# Substitutions in a minibinder against a Streptomyces RidA family protein

The target is a RidA family protein from an unclassified Streptomyces.

Target sequence: MSGGPVFTSGQGPLDPATNEMPADFAAQATRVLSNLVAVFEAAGSSKDRIVKCTCYLSDRKNFPEFNRVYREFFADCSPLPARTTVVAQLVREGVLVEIDAVAEV

Starting binder sequence: MLIATVYQLDGDKIRVELKDDDDGEKEAESDDYKVKLKLNPKHVRVFVTNKETGDKVFLEIKFDDDGDMKARTRSIDGDDENINFAVKVRRR

In silico complex, binder last:
Amino acid sequence: MSGGPVFTSGQGPLDPATNEMPADFAAQATRVLSNLVAVFEAAGSSKDRIVKCTCYLSDRKNFPEFNRVYREFFADCSPLPARTTVVAQLVREGVLVEIDAVAEV
Amino acid sequence: MLIATVYQLDGDKIRVELKDDDDGEKEAESDDYKVKLKLNPKHVRVFVTNKETGDKVFLEIKFDDDGDMKARTRSIDGDDENINFAVKVRRR
Repeated sequence: MSGGPVFTSGQGPLDPATNEMPADFAAQATRVLSNLVAVFEAAGSSKDRIVKCTCYLSDRKNFPEFNRVYREFFADCSPLPARTTVVAQLVREGVLVEIDAVAEV
Repeated sequence: MLIATVYQLDGDKIRVELKDDDDGEKEAESDDYKVKLKLNPKHVRVFVTNKETGDKVFLEIKFDDDGDMKARTRSIDGDDENINFAVKVRRR
């Protein structure tokens, strides 16, 4: 089987076990990234095989903090995933950040 | 033949095979999700429905002129926070 691409749905900040989400932006961003890695691991991929993230923020004022959390989360990866970040109205109230991504298997 | 494998957070997976003599659509499901694979001349769409909530998203993957798969993803419809999956599509 080739190591072709695997694609995720948009991952949000809900805890998959409890359906609760933190109110704090940095906590939401960390949860989104953890959820993203968990779904890639289910597909046989891993954090270091993520090649592109598309990131959706509800407010541009959160971008500096998002940038910090993102860089810290991927600090052990080389290269870091390519990133596109946009500001968008997200579907669920209270969600401050969502990410979909592509990885190799 | 076109094969889509949808991977769920709990480790379950849903495999959908679309053979050359199929009419361009195929479905499969797990306890939690329904998956439909639709093929057009230029792309494939993988539709995933959360069976509990009815929420639906799809991913669209385009083929280049050589038949290699180029990734383009699009989400649509409903509350995508209720749909968590990864998908791999390959062509044989």

All structures and binding effects described here are predicted by computation, not measured.

## 1. T73→S/K88→Q

Binder T73 grazes target D100, and binder K88 rests against target V6. The variant is predicted to bind less tightly than the reference, the best design so far, which here is the starting binder.

Q88 adds a hydrogen bond to the target's G4 backbone, and S73 brushes target S9 and G10. Binder E81 loses its contacts with target G12 and R92, which may outweigh the gain. Neither substitution is kept.

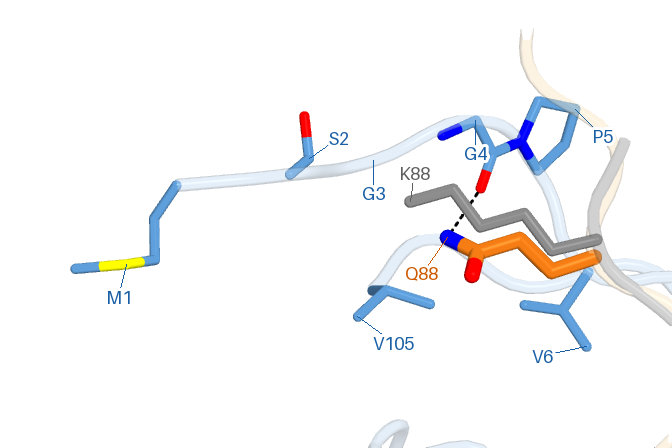
K88→Q near target G4 and V6, with the old side chain gray, the new one orange and target residues blue. Each close-up shows one of several predicted models, with close polar atoms joined by dashes; a bond that most other predictions lack is treated as absent in the text.

## 2. L37→I/K56→E/K88→Q/R90→E

Of these binder residues, only K88 steadily touches the target, at V6. When the four substitutions are introduced, predicted binding improves.

Q88 again bonds to the target's G4 backbone, E90 meets target G3, and binder V89 gains backbone pairing with target P5. I37 and E56 stay off the interface. Longer pairing between the binder's last strand and the target's N-terminal segment plausibly helps, though no substitution is isolated. This variant becomes the reference.

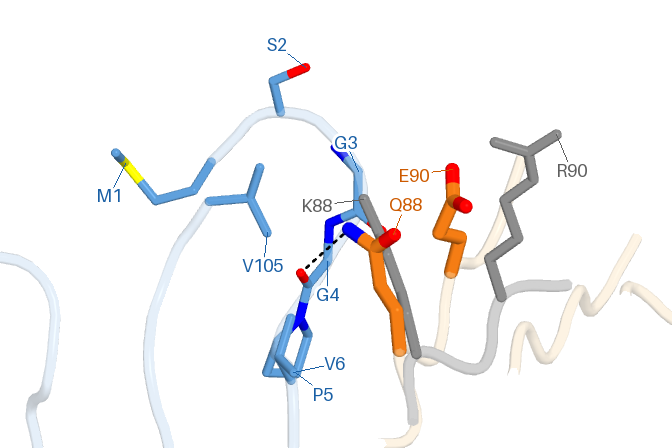
K88→Q and R90→E beside target G3, G4, P5 and V6.

## 3. A71→E/E81→M/F85→I/A86→Y

Binder A71 touches target F7, while the binder's loop residue E81 lies against target L14, R92 and V95, near the like-charged E98. On the binder's last strand, F85 pairs with target S9 and A86 touches target T8. The predicted verdict is much worse binding.

No reliable complex emerges. A charge beside target F7 and a bulky ring at binder position 86 are both plausible causes.

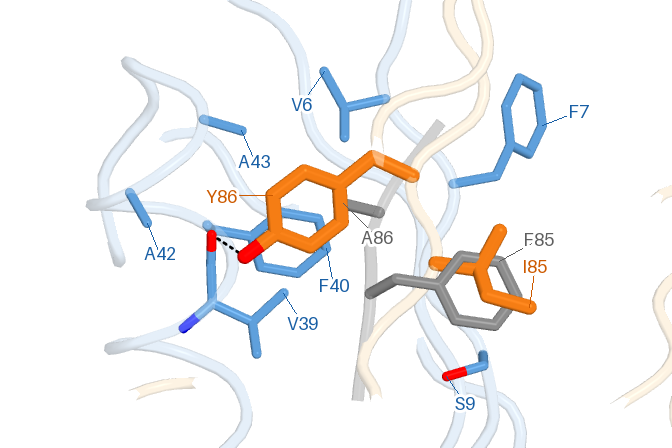
A86→Y and F85→I near target F7, S9, V39 and A43.

## 4. N84→Y/E90→Q

Binder N84 contacts target Q11, and binder E90 contacts target G3. The variant is predicted to bind about as tightly as the reference.

Y84 spreads over target Q11, G12, P16 and N35 and hydrogen-bonds to the target backbone at G12 and L14. Q90 still meets G3, while binder D79 leaves target R92. The added contacts bring no clear benefit, and the reference stands.

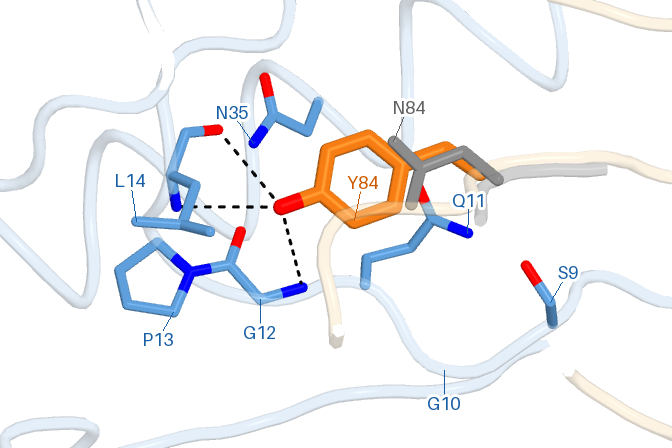
N84→Y near target Q11, G12, L14 and N35.

## 5. L59→Y/E81→R

Binder L59 lies against target F7, and binder E81 against target L14, R92 and V95. With both substitutions introduced, predicted binding weakens sharply.

The binder's placement becomes uncertain. Arginine could be repelled by target R92, or tyrosine could crowd target F7.

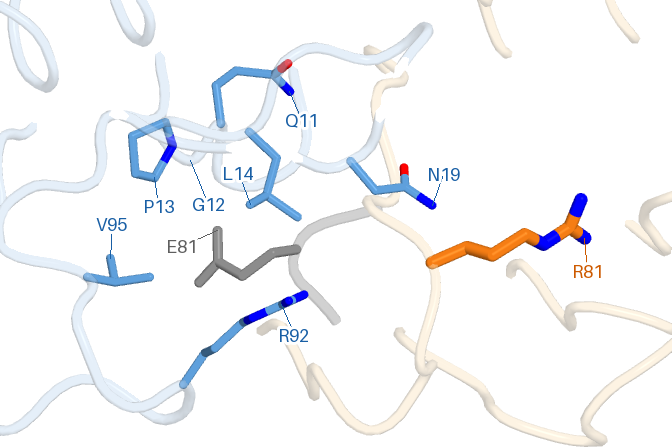
E81→R, overlaid on the reference pose, near target L14, R92 and V95.

## 6. L9→W/A71→E/I83→F/E90→D

Binder L9 sits on A38 and V39 of a target helix. Binder A71 touches target F7, I83 bonds through its backbone to target S9, and E90 meets target G3. Binding is predicted to be much worse.

F83 and D90 preserve their contacts, but W9 leaves the helix for target P16 and A17. E71 makes no steady contact, and binder I61 and M69 also lose target F7. Disrupted hydrophobic packing around that ring and on the helix probably contributes.

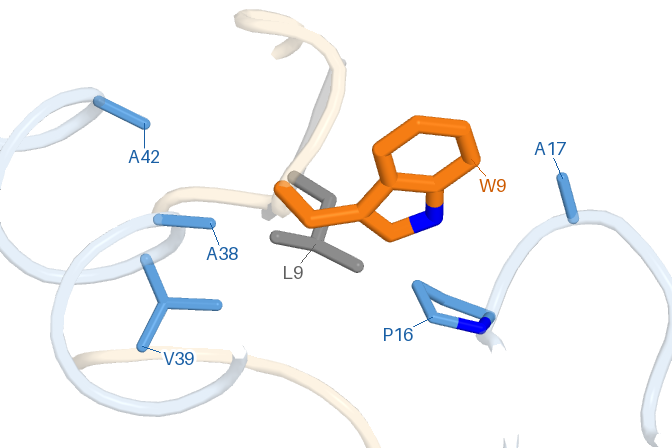
L9→W near target P16, A17, A38 and V39.

## 7. L59→I/A71→M/D79→Y/E81→L

Binder L59 and A71 flank target F7. Binder D79 and E81 both touch target R92, with E81 also reaching L14 and V95. The complex is predicted to be far weaker than the reference.

I59 and M71 keep F7 and reach further target residues. However, Y79 has no steady contact and L81 touches only target V91. Removing both acidic side chains may release the binder loop from the positively charged R92.

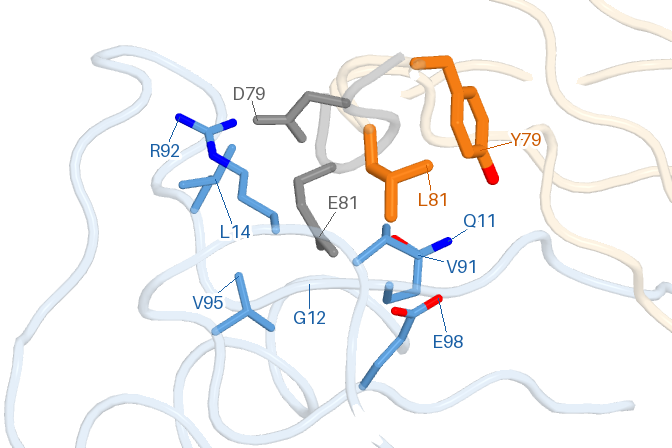
E81→L and D79→Y near target L14, V91, R92 and V95.

## 8. I61→F/E81→I/F85→L/E90→K

Binder I61 contacts target F7, E81 the target's L14/R92/V95 patch, F85 target S9, and E90 target G3. Introducing these substitutions weakens predicted binding.

F61 keeps F7 and I81 remains on the patch. L85 retains backbone pairing but no longer packs against S9, and K90 only grazes G3. Binder V89 loses its pairing with target P5 and binder A86 leaves target T8, suggesting a looser strand.

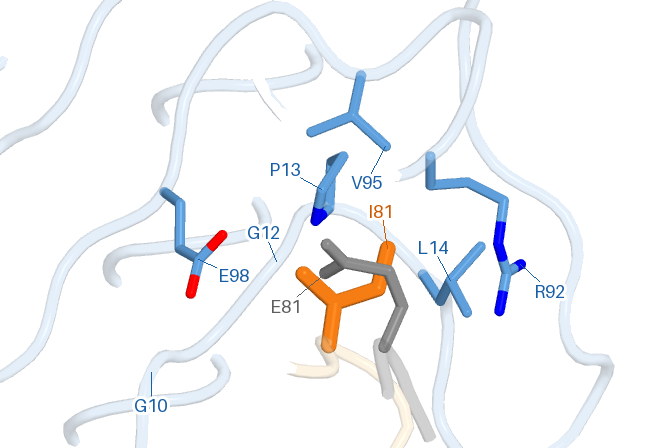
E81→I near target G12, L14, R92 and E98.

## 9. Y7→F/N84→G/F85→M/V87→S

Binder Y7 rests on target A42 and A43, and binder N84 on target Q11. Binder F85 and V87 pair with the target backbone at S9 and F7. The computed verdict is a large loss of binding.

No dependable pose is found. Glycine and serine favor strands less than valine or aromatic residues do, so the pairing strand may be destabilized.

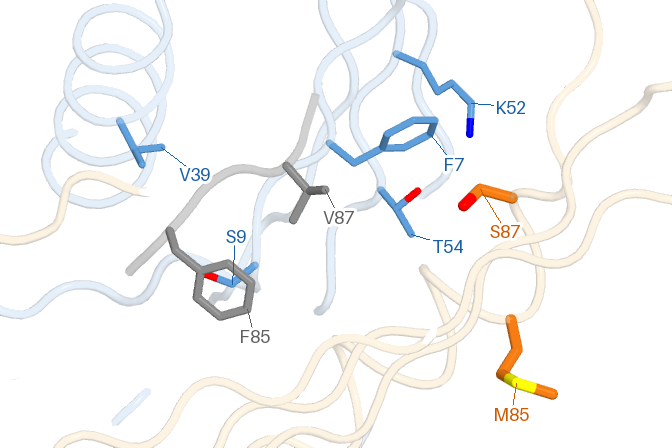
F85→M and V87→S, overlaid on the reference pose, near target F7, S9 and V39.

## 10. A86→D/E90→Q

Binder A86 touches target T8, and binder E90 touches target G3. The variant is predicted to bind far less tightly than the reference.

The model cannot settle on a complex. Because E90→Q is tolerated in variant 4, A86→D is the likelier cause. Aspartate would bring both extra volume and a charge close to the target's nonpolar V6, V39 and A43.

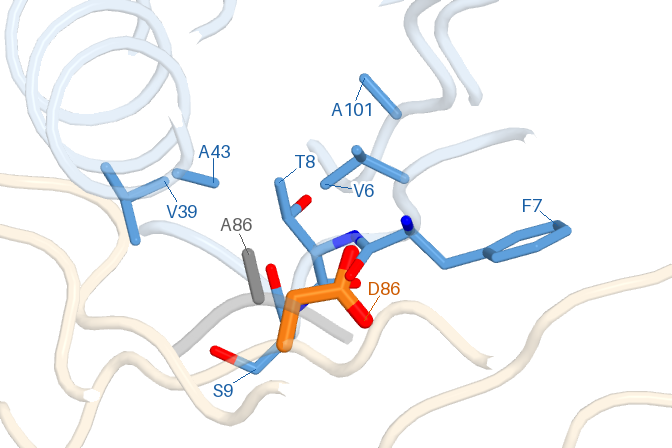
A86→D, overlaid on the reference pose, near target V6, T8, V39 and A43.

## 11. L59→P/M69→L/E81→Q/N84→F

Binder L59 and M69 contact target F7, with M69 also touching P5. Binder E81 lies by target R92, and binder N84 by target Q11. When all four are replaced, predicted binding falls steeply.

No credible pose remains. Proline lacks a backbone hydrogen-bond donor and could break the binder strand that carries position 59, though the other substitutions may contribute.

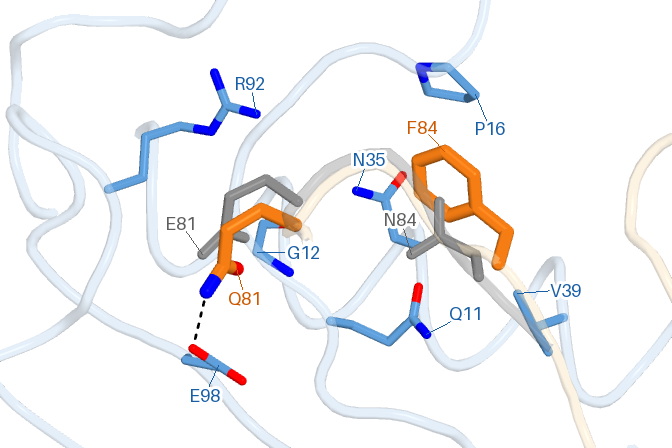
E81→Q and N84→F near target Q11, P16, N35 and R92.

## 12. K38→E/D79→S

Binder K38 makes no steady target contact, while binder D79 touches target R92. Predicted binding holds about steady.

E38 stays off the interface, S79 grazes target V91, and binder L9 shifts from target A38 to A42. The contact between D79 and R92 appears dispensable on its own. The reference is unchanged.

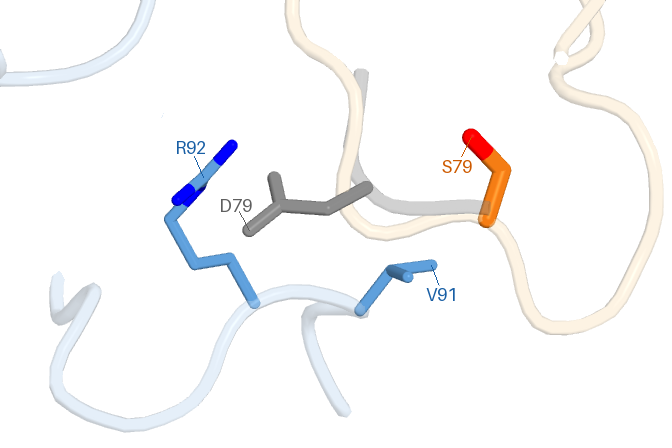
D79→S near target V91 and R92.

## 13. F85→S/A86→F

Binder F85 pairs with and packs against target S9, and its neighbor A86 touches target T8. The complex is predicted to be much weaker than the reference.

There is no trustworthy pose to inspect. Serine gives up the ring's packing, while phenylalanine may be too large for the space between the target's strand and helix.

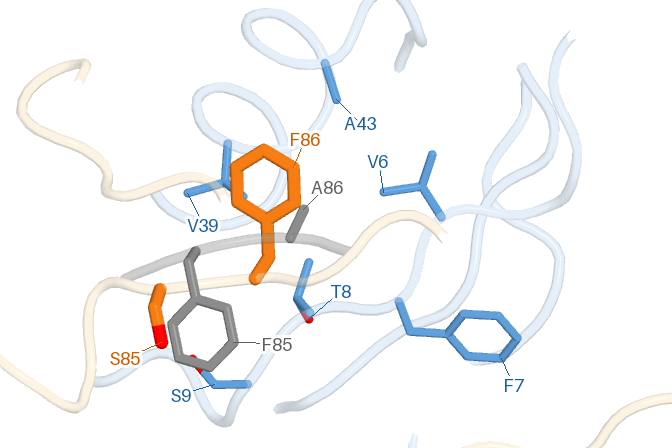
A86→F and F85→S near target T8, S9, V39 and A43.

## 14. L9→F/A86→V

Binder L9 contacts target A38 and V39, and binder A86 contacts target T8. Introducing both substitutions greatly weakens predicted binding.

F9 covers target V39, A42 and A43, and V86 reaches target V6, T8 and A43. Binder Y7 loses its hold on A42 and A43. The larger side chains seem to displace existing packing rather than add to it.

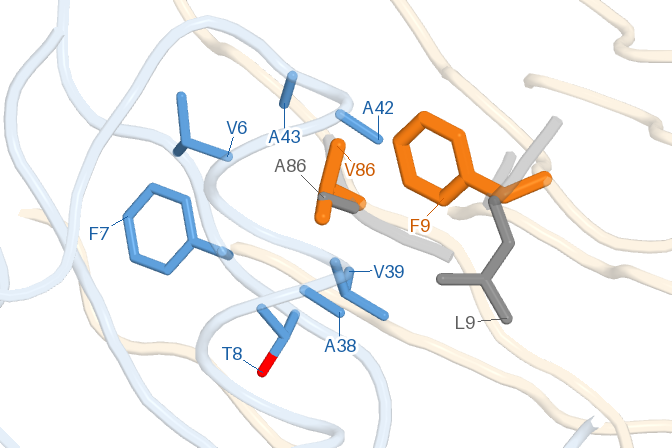
A86→V and L9→F near target V6, T8, V39, A42 and A43.

## 15. L59→F/G78→K/A86→K/E90→Q

Binder L59, A86 and E90 touch target F7, T8 and G3, respectively, and binder G78 grazes target V91. The predicted verdict is far worse binding.

The binder has no reliable placement. Lysine at position 86 fits the pattern of larger residues faring poorly there, but F59 and K78 cannot be ruled out.

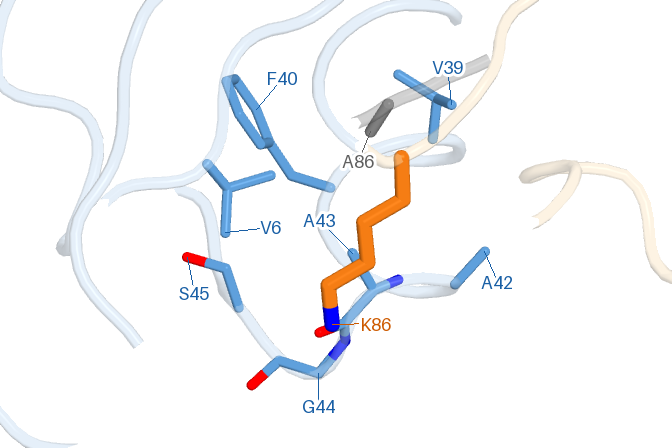
A86→K, overlaid on the reference pose, near target V6, V39 and A43.

## 16. E81→Y/N84→D

Binder E81 lies against target L14, R92 and V95, and binder N84 against target Q11. The variant is predicted to bind much less tightly than the reference.

Y81 keeps those contacts, adds target G12 and V91, and hydrogen-bonds to target E98. D84 still touches Q11. These contacts do not explain the loss.

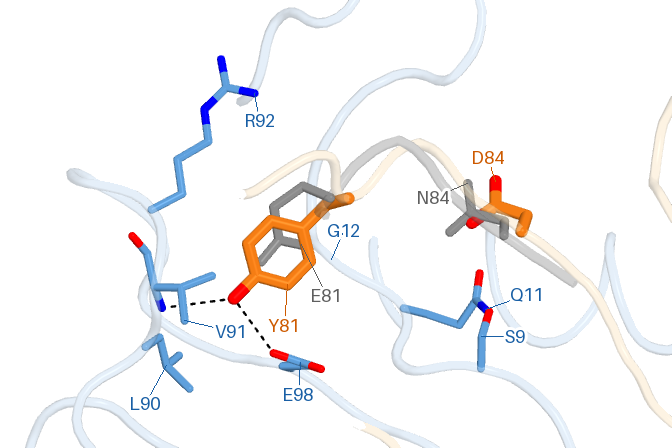
E81→Y and N84→D near target Q11, G12, R92 and E98.

## 17. E81→T/V87→E

Binder E81 contacts the patch around target R92, and binder V87 pairs with the backbone of target F7. With these substitutions, predicted binding drops markedly.

No convincing complex forms. Glutamate at position 87 may weaken the strand and put a charge near target F7, but the loss of E81 could also matter.

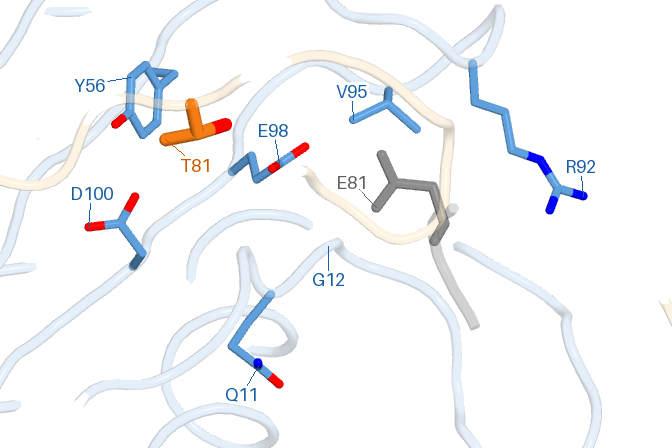
E81→T, overlaid on the reference pose, near target R92, V95 and E98.

## 18. L59→F/M69→Y/A86→V/E90→Q

Binder L59 and M69 touch target F7, while binder A86 and E90 touch target T8 and G3. Binding is computed to be much worse.

The pose is unresolved. Two added rings could crowd target F7, and valine may again be too large for position 86.

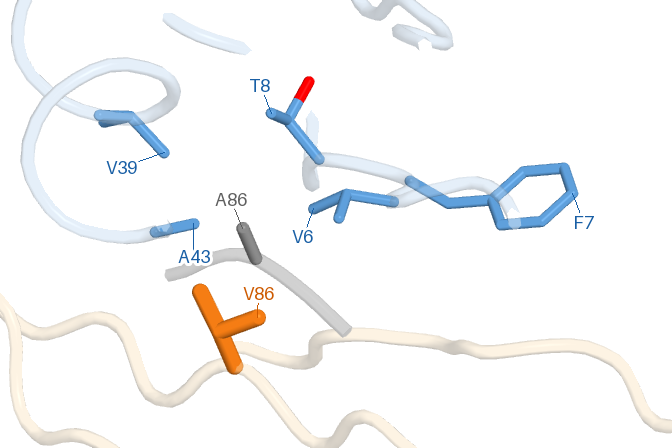
A86→V near target V6, T8, V39 and A43.

## 19. D12→S/N82→Y

Binder D12 has no steady target contact. The binder's loop residue N82 touches target L14 and hydrogen-bonds to target N19. The variant is predicted to bind more tightly than the reference.

Y82 lies across target Q11, G12, L14 and V95, and both packs against and hydrogen-bonds to target E98. Binder N84 gains a hydrogen bond to Q11. Tyrosine plausibly suits this mixed patch, covering nonpolar surface with its ring and meeting the carboxylate with its hydroxyl. S12 stays off the interface, but its contribution is not separated. Both substitutions are kept.

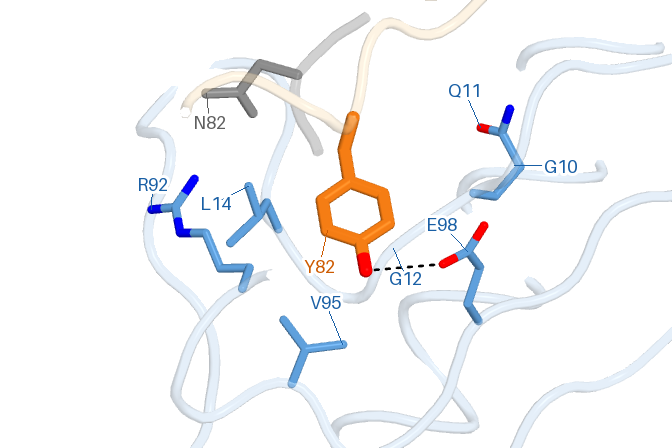
N82→Y near target Q11, G12, L14, V95 and E98.

## What the predictions favor

Variant 19 is the best design overall and is predicted to bind far better than the starting binder. It carries D12→S/L37→I/K56→E/N82→Y/K88→Q/R90→E.

Final binder sequence: MLIATVYQLDGSKIRVELKDDDDGEKEAESDDYKVKIKLNPKHVRVFVTNKETGDEVFLEIKFDDDGDMKARTRSIDGDDEYINFAVQVERR

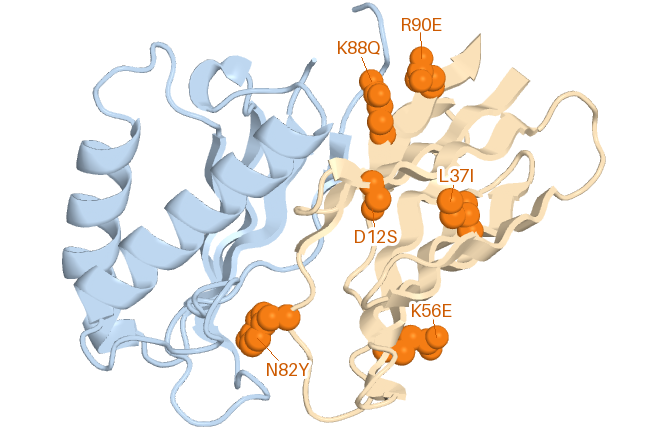
The final complex, with the target pale blue, the binder pale orange and side chains that differ from the start as orange spheres.

The predictions favor a binder strand that pairs with the target's N-terminal segment, with F85, V87 and V89 bonding to the backbone of target S9, F7 and P5. Binder Q88 and E90 extend the contact to target G4 and G3. Position 86 appears to need a small side chain, since every variant replacing its alanine fares far worse.

Target F7 is best surrounded by the binder's aliphatic L59, I61, M69, A71 and V89. Binder Y7 and L9 cover the target helix at A38, V39, A42 and A43. At the target's L14/V95/E98 patch, the predictions favor tyrosine at binder position 82 with glutamate retained at 81. Every variant replacing E81 loses predicted binding, although none changes it alone.

The changes to avoid are added bulk or charge at position 86 or around target F7, large rings at binder position 9, and residues that destabilize the binder's strands. Additional contacts alone do not ensure better predicted binding.